Q: The target is a DUF126 domain-containing protein from Pseudomonadota, with this sequence: MQSPTLSLTGGRGMGAPVRGPALVSGQGFGFRYDLDSTTGVISNRDHDLYGEELAGRVLVFTKPKGGMAASWALASLRDRGIAPLAIVFREASPIFAQGALFSGLPIMHMLEGDPCALIRTGDDVALYPTEGRIDIFR

The starting nanobody, numbered sequentially along its chain, is: QVQLVESGGGLVQSGDSLRLSCTASGRTVSFYLMGWYRQAPGKRRELVADIMRDGNPYYADSVKGRFTISRDNTKDTVYLQMNSLKPEDTAVYYCNAESEDLEENYWGKGTQVTVSS

Folding the sequences together gives this model.
Amino acid sequence: MQSPTLSLTGGRGMGAPVRGPALVSGQGFGFRYDLDSTTGVISNRDHDLYGEELAGRVLVFTKPKGGMAASWALASLRDRGIAPLAIVFREASPIFAQGALFSGLPIMHMLEGDPCALIRTGDDVALYPTEGRIDIFR
Amino acid sequence: QVQLVESGGGLVQSGDSLRLSCTASGRTVSFYLMGWYRQAPGKRRELVADIMRDGNPYYADSVKGRFTISRDNTKDTVYLQMNSLKPEDTAVYYCNAESEDLEENYWGKGTQVTVSS
Repeated sequence: MQSPTLSLTGGRGMGAPVRGPALVSGQGFGFRYDLDSTTGVISNRDHDLYGEELAGRVLVFTKPKGGMAASWALASLRDRGIAPLAIVFREASPIFAQGALFSGLPIMHMLEGDPCALIRTGDDVALYPTEGRIDIFR
Repeated sequence: QVQLVESGGGLVQSGDSLRLSCTASGRTVSFYLMGWYRQAPGKRRELVADIMRDGNPYYADSVKGRFTISRDNTKDTVYLQMNSLKPEDTAVYYCNAESEDLEENYWGKGTQVTVSS
């Protein structure tokens, strides 16, 4: 068993454990505001991840944008086989309290330490949402 | 404070058209994401369509090609043109206005649409 290079703890989350490559932004994210839901690509030209594909990645953003459309956008991405693996937010999210919207997507927030600063795009990360832990393997 | 008032619902037959309107009062909503949601008895509320400030629309697959969302920012009004209605479209239709930061989120009281076969 490989030991992680770094662990983030003290977080909150829902969903099953997942592991995969990180995609990290210094900005917020909204499925309707930043993403082309047909392609799964960040379409907002002002976003620091403009042009990036979300599929198969563990997403790390500062905060959510908007709310009510997220569950339908996620369902569309899943049906097309291009959904992300999970989302980590640095800040608390009102949407997070609505666990039903994210029941099919692991989500974490409120980690001790800044996940947007401590995780790098391309890191191999393992999320344990109910334990509030992220392990980083470099 | 924003109040949203829907109108234009009713009882129609399969294949008919209806046009829903939602008018905001209290404050302009021209900068908000505006949307139509619907809820059938015993089911969860689902997105039907929404429209960005600049007029960029999004449609659920179940209504794409049949429904058209539009907005008139000078009247603080959003519309849903519903063509080729099916019994499956029967629901209470709700108007929603949402700010990007989630600090403002408003719902109308809804308007009933009933489509008989």

A: Nothing here is measured; every structure and every effect on binding is a prediction.

Q: What do M52->L and S99->N do to the nanobody?

A: They are predicted to strengthen binding, so this mutant becomes the template, the design that further mutations build on. L52 rests against target R32 and Y33 as methionine does, while position 99 still only grazes target Y33 and G66. Binder L102 loses contact with target I95. These contacts do not explain the gain.

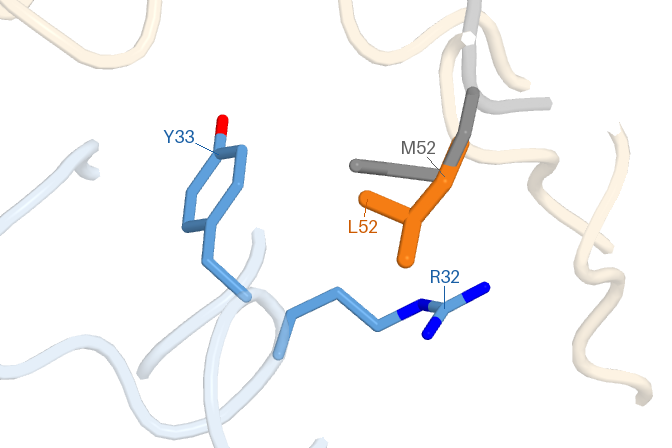
M52->L beside target R32 and Y33, with the old side chain gray, the new one orange and target residues blue. Each close-up shows one of several predicted models, with close polar atoms joined by dashes; a bond that most other predictions lack is treated as absent in the text.

Q: What about D50->N with N99->M?

A: The mutant comes out far behind in the prediction, with no reliable binding arrangement. In the template, D50 forms a salt bridge with target R32. Asparagine has a similar shape but no charge, a plausible cause, though the change at the peripheral position 99 may contribute.

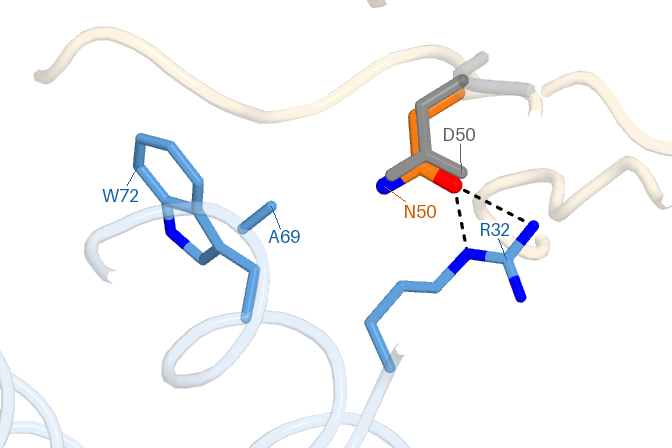
D50->N with target R32, A69 and W72.

Q: And E98->W with E103->V?

A: The predicted effect is strongly negative, and the nanobody's placement becomes uncertain. E98 hydrogen-bonds to target Y33 and the backbone of M68, where a bulky tryptophan probably fits poorly. Valine also cannot make E103's hydrogen bond to target S93.

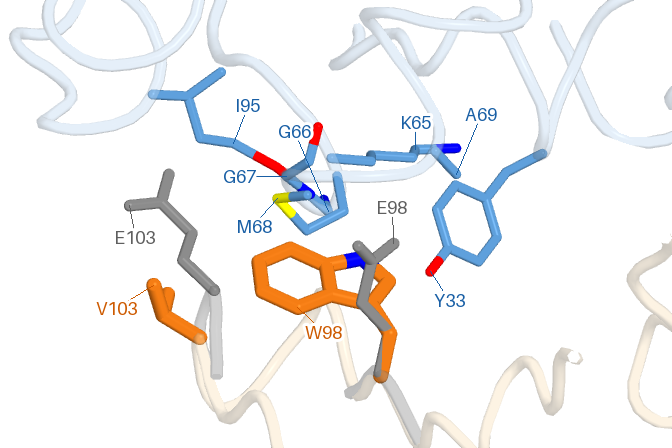
E98->W and E103->V laid onto the template's pose, near target Y33, G66, M68 and I95.

Q: How does D50->E fare alongside N56->T?

A: This pair is predicted to weaken binding greatly, leaving no dependable model of the complex. Both original residues hold target R32, D50 by its salt bridge and N56 by a backbone hydrogen bond. Glutamate keeps the charge but is longer, so geometry may matter too, unless threonine is responsible.

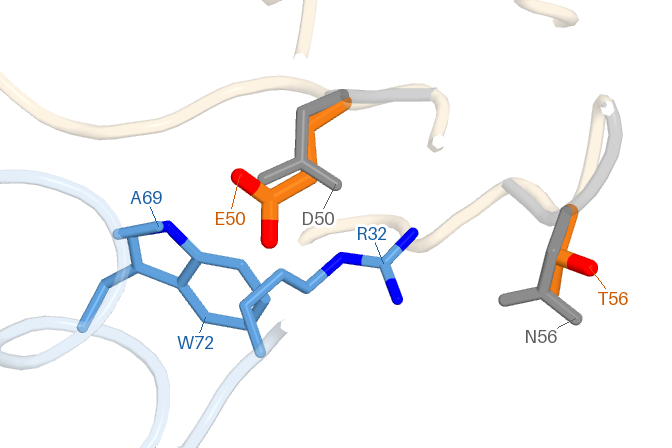
D50->E and N56->T laid onto the template's pose, near target R32, A69 and W72.

Q: What happens with D101->E, L102->F and E103->G in CDR3?

A: The mutant comes out ahead in the prediction and becomes the template. The longer E101 reaches target K63 and forms a salt bridge that aspartate lacks. Position 102 has no lasting target contact either way, and G103 gives up the contacts with target S93 and I95, so those appear dispensable. The bridge may help, but no mutation can be credited alone.

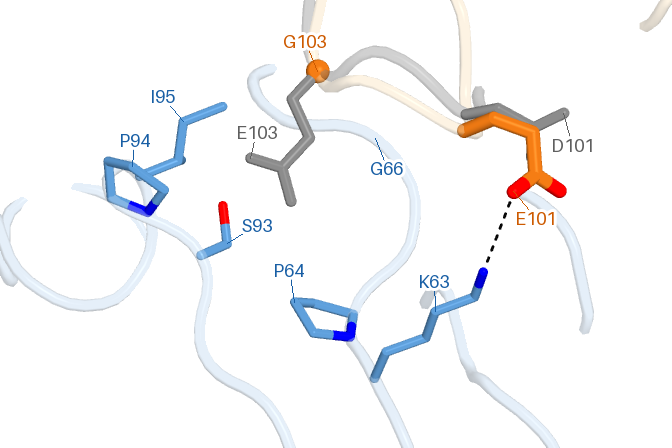
E103->G and D101->E with target K63, S93 and I95.

Q: What is the effect of L33->V with D50->L?

A: They are predicted to diminish binding sharply, and no trustworthy pose emerges. L33 in CDR1 lies against target R32 and Y33, which the shorter valine may struggle to reach. Leucine at 50 offers the arginine no countercharge.

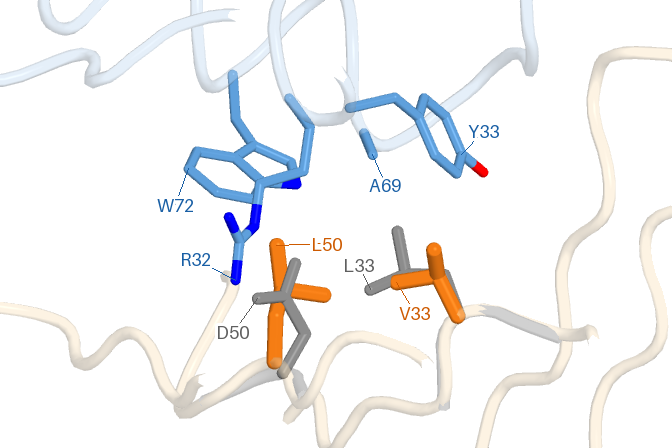
D50->L and L33->V laid onto the template's pose, near target R32, Y33 and W72.

Q: And L52->Q together with E101->Y?

A: The prediction puts this mutant far behind, without a credible placement. Glutamine brings a polar amide where leucine covers target R32 and Y33, and tyrosine cannot form the salt bridge to target K63. Either could be costly.

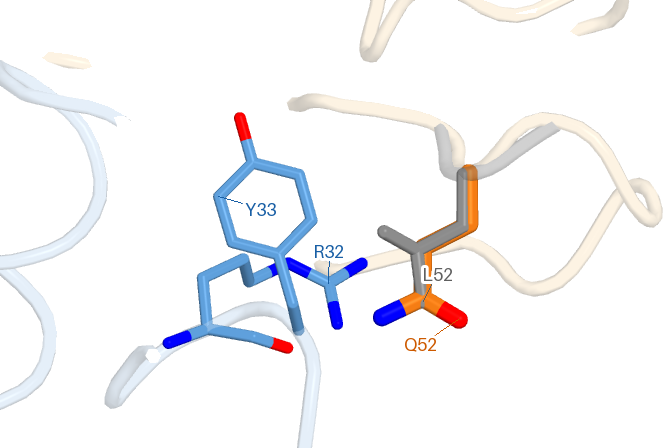
L52->Q laid onto the template's pose, beside target R32 and Y33.

Q: What follows from F31->A and Y58->M?

A: They are predicted to boost binding, and both join the template. Position 31 makes no persistent target contact before or after. Y58 leans on target W72, whereas M58 lies against target R32. A flexible nonpolar chain may suit the arginine's hydrocarbon stretch, though an indirect effect of A31 remains possible.

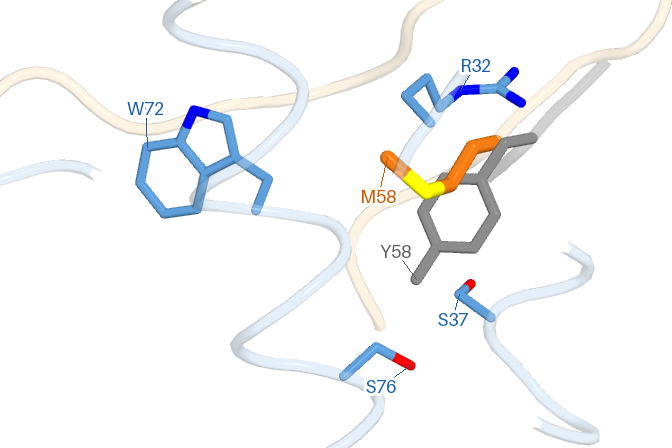
Y58->M with target R32, S37, W72 and S76.

Q: How about P57->T with N105->E?

A: Predicted binding is essentially unchanged, so the template stays. Position 57 only brushes target R32 in both forms, and E105 has less contact with target M68 than asparagine does. Elsewhere, binder N99 gains a backbone hydrogen bond to target Y33 and binder F102 meets target P94, but binder D61 approaches the like-charged target D79. These shifts may cancel.

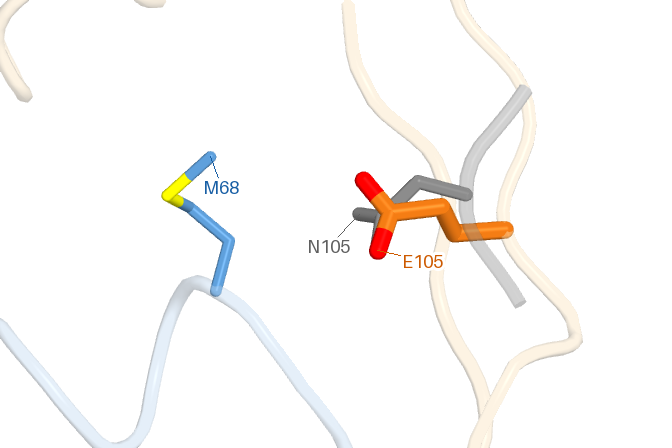
N105->E beside target M68.

Q: What do D50->S and N105->F give?

A: The predicted effect is heavily negative. Serine hydrogen-bonds to target R32, but the salt bridge is gone. F105 sits against target M68 as asparagine does, while framework Y37 of the binder loses contact with target W72. A neutral hydrogen bond seems a poor substitute for the charge pair, although F105 may share the blame.

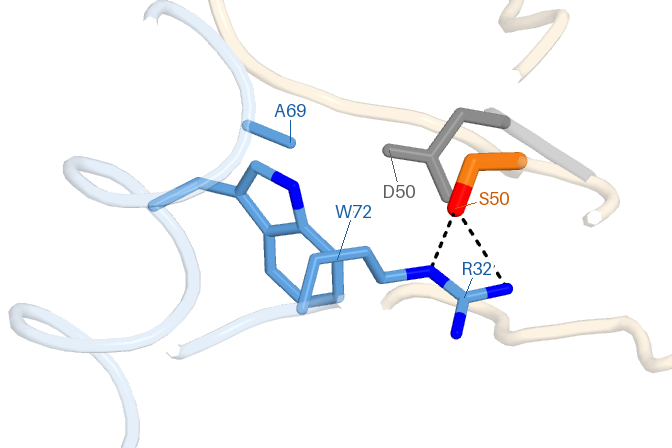
D50->S with target R32, A69 and W72.

Q: And I51->R with E100->Y?

A: This mutant falls far behind in the prediction, and the nanobody shifts on the target. R51 loses isoleucine's faint contact with target R32. Y100 still touches target Y33 and K65, but trades the backbone hydrogen bond with G66 for one to Y33. Binder R53 gains contacts with target R32 and Y33, yet binder Y37, L52 and N56 lose theirs with target W72, Y33 and R32, respectively. Binder D54 also nears the like-charged target D36. The new contacts apparently cannot make up for the disruption.

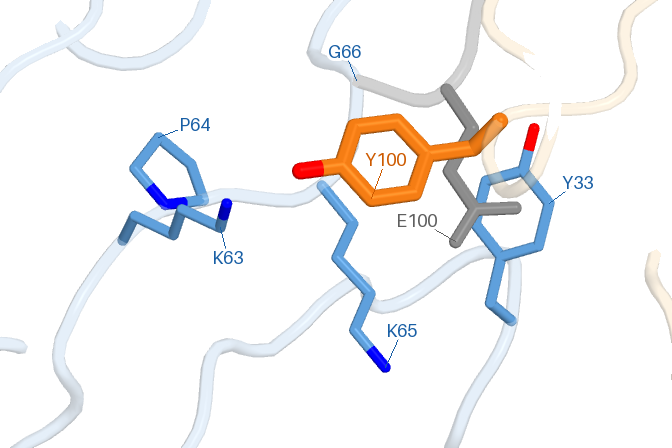
E100->Y with target Y33, K65 and G66.

Q: What about D50->I, N56->Q and N99->L?

A: Together they are predicted to weaken binding severely, and the model cannot settle on a pose. Isoleucine removes the charge facing target R32, and the longer glutamine may misplace the hydrogen bonding that N56 gives the same arginine. N99 has little target contact to lose.

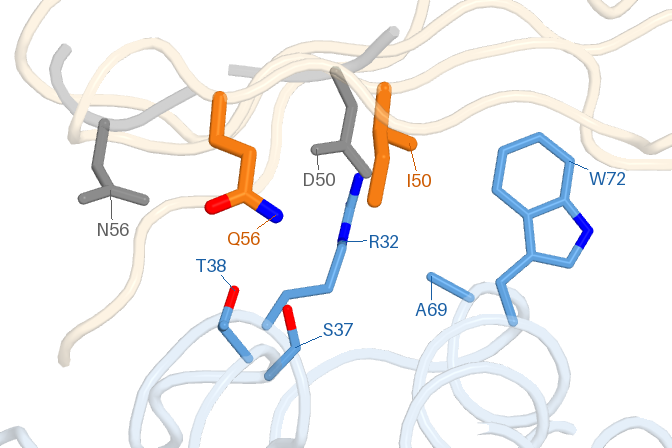
D50->I and N56->Q with target R32, S37 and W72.

Q: How do N56->H and E98->P turn out?

A: Their predicted effect is strongly negative, with the binding arrangement left unresolved. In this template, E98 hydrogen-bonds to target Y33 and the backbone of G67, M68 and A69. Proline cannot supply those bonds and may distort CDR3, while histidine may disturb the hold on target R32.

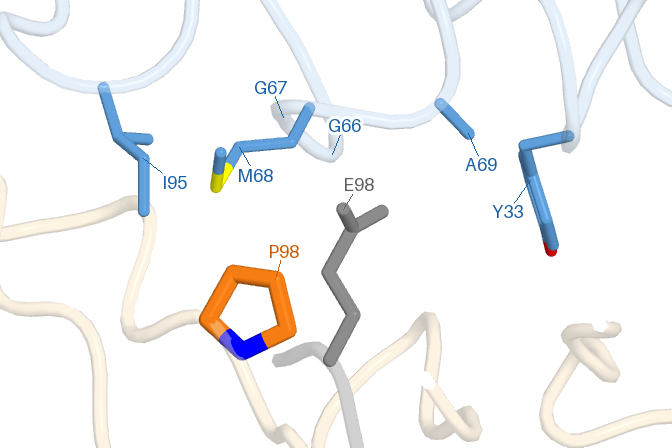
E98->P with target Y33, G67, M68 and A69.

Q: What happens with Y32->M and N105->E?

A: The predicted effect is positive, and this mutant becomes the template. Binder position 32 has no stable target contact in either form. Where N105 simply rests on target M68, E105 hydrogen-bonds to its backbone. That bond may help, but it is absent when N105->E accompanies P57->T with no net change, so the benefit may depend on M32 or come from it.

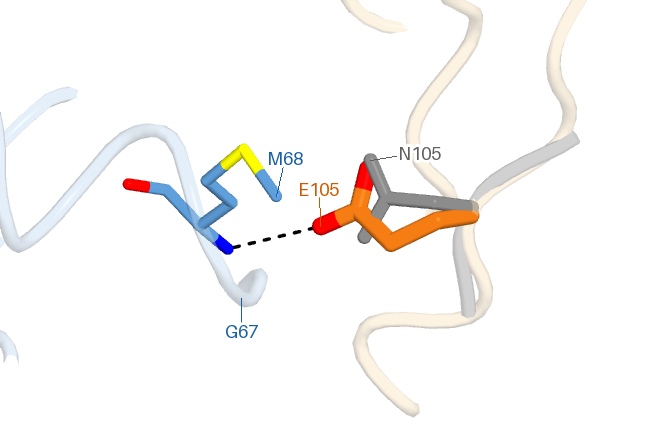
N105->E beside target G67 and M68.

Q: And E98->W with E100->A?

A: They are predicted to diminish binding greatly, and no convincing complex forms in the model. Tryptophan again replaces the carboxylate that binds the target's G67 to A69 backbone. Alanine could keep E100's backbone bond with target G66, but is probably too short to cover target Y33 and K65.

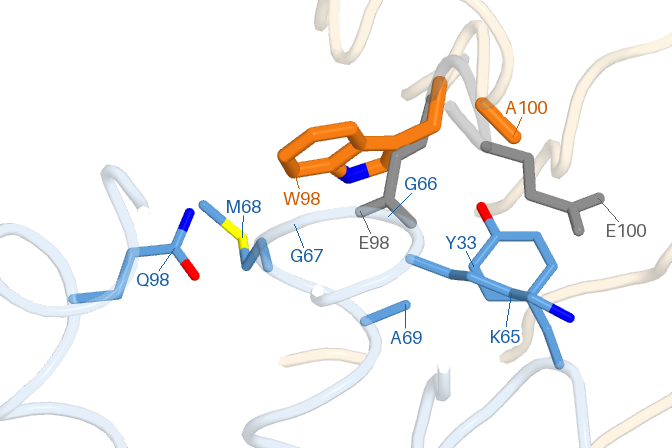
E98->W and E100->A laid onto the template's pose, near target Y33 and K65 to A69.

Q: What do L33->I and E98->I do?

A: The mutant lands far behind in the prediction, its pose uncertain. Isoleucine at 98 has no side-chain hydrogen-bond acceptor for the target loop. At 33 it stays hydrophobic but branches nearer the backbone, which may alter the fit against target R32 and Y33.

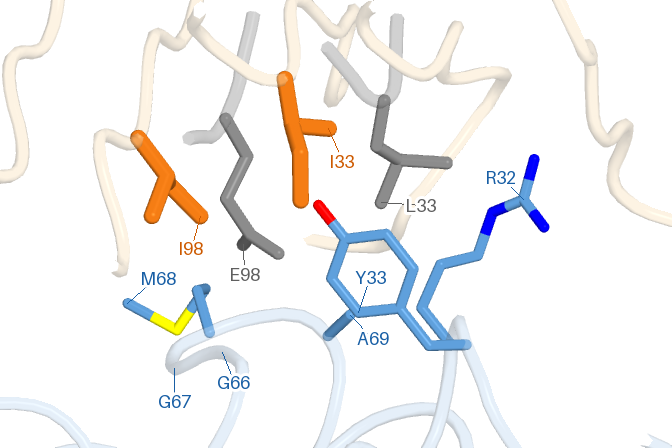
E98->I and L33->I with target R32, Y33, G67 and M68.

Q: How about N56->P with E101->L?

A: The pair is predicted to weaken binding substantially. P56 keeps the backbone hydrogen bond to target R32 but loses the side-chain one. E101 only skims target K63 and P64 in this template, and L101 similarly skims G66. Binder M58 also loses contact with target A73, and binder E105 its bond to target M68. These losses together may account for the drop.

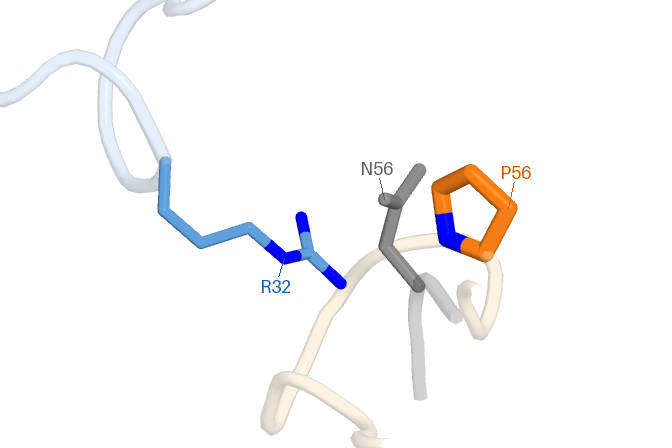
N56->P beside target R32.

Q: Which design is best overall?

A: The template carrying F31->A, Y32->M, M52->L, Y58->M, S99->N, D101->E, L102->F, E103->G and N105->E. It comes out far ahead of the start in the prediction, with a confidently modelled interface.

Its sequence is: QVQLVESGGGLVQSGDSLRLSCTASGRTVSAMLMGWYRQAPGKRRELVADILRDGNPMYADSVKGRFTISRDNTKDTVYLQMNSLKPEDTAVYYCNAENEEFGEEYWGKGTQVTVSS

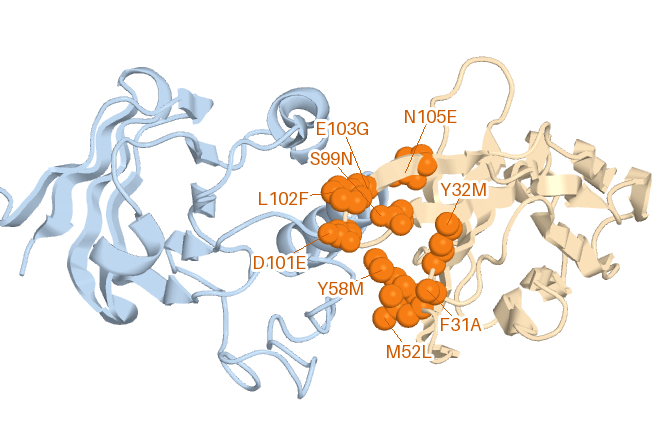
The final complex, with the target pale blue, the binder pale orange and side chains that differ from the start as orange spheres.

Q: What does this target want from a binder?

A: The predictions favor a close fit around target R32 and Y33: a short acidic side chain at binder 50, asparagine's hydrogen bonding at 56, leucines at 33 and 52, and methionine at 58. Along the target's K65 to A69 stretch, they favor glutamates: E98 bonding to the backbone and to target Y33, E100 lying against K65 and pairing its backbone with G66, and, less certainly, E105 bonding to the M68 backbone. The binder's framework completes the interface, with aromatic Y37 and W107 on target M68, and Y37, E46 and L47 on target W72.

The predictions argue against removing or lengthening the acid at 50, putting nonpolar residues at 98, or replacing N56 or E100. Every mutant that does so falls far behind, though each carries other mutations too. Binder positions 31, 32, 102 and 103, which make no lasting target contact in the final design, appear to leave more room for change.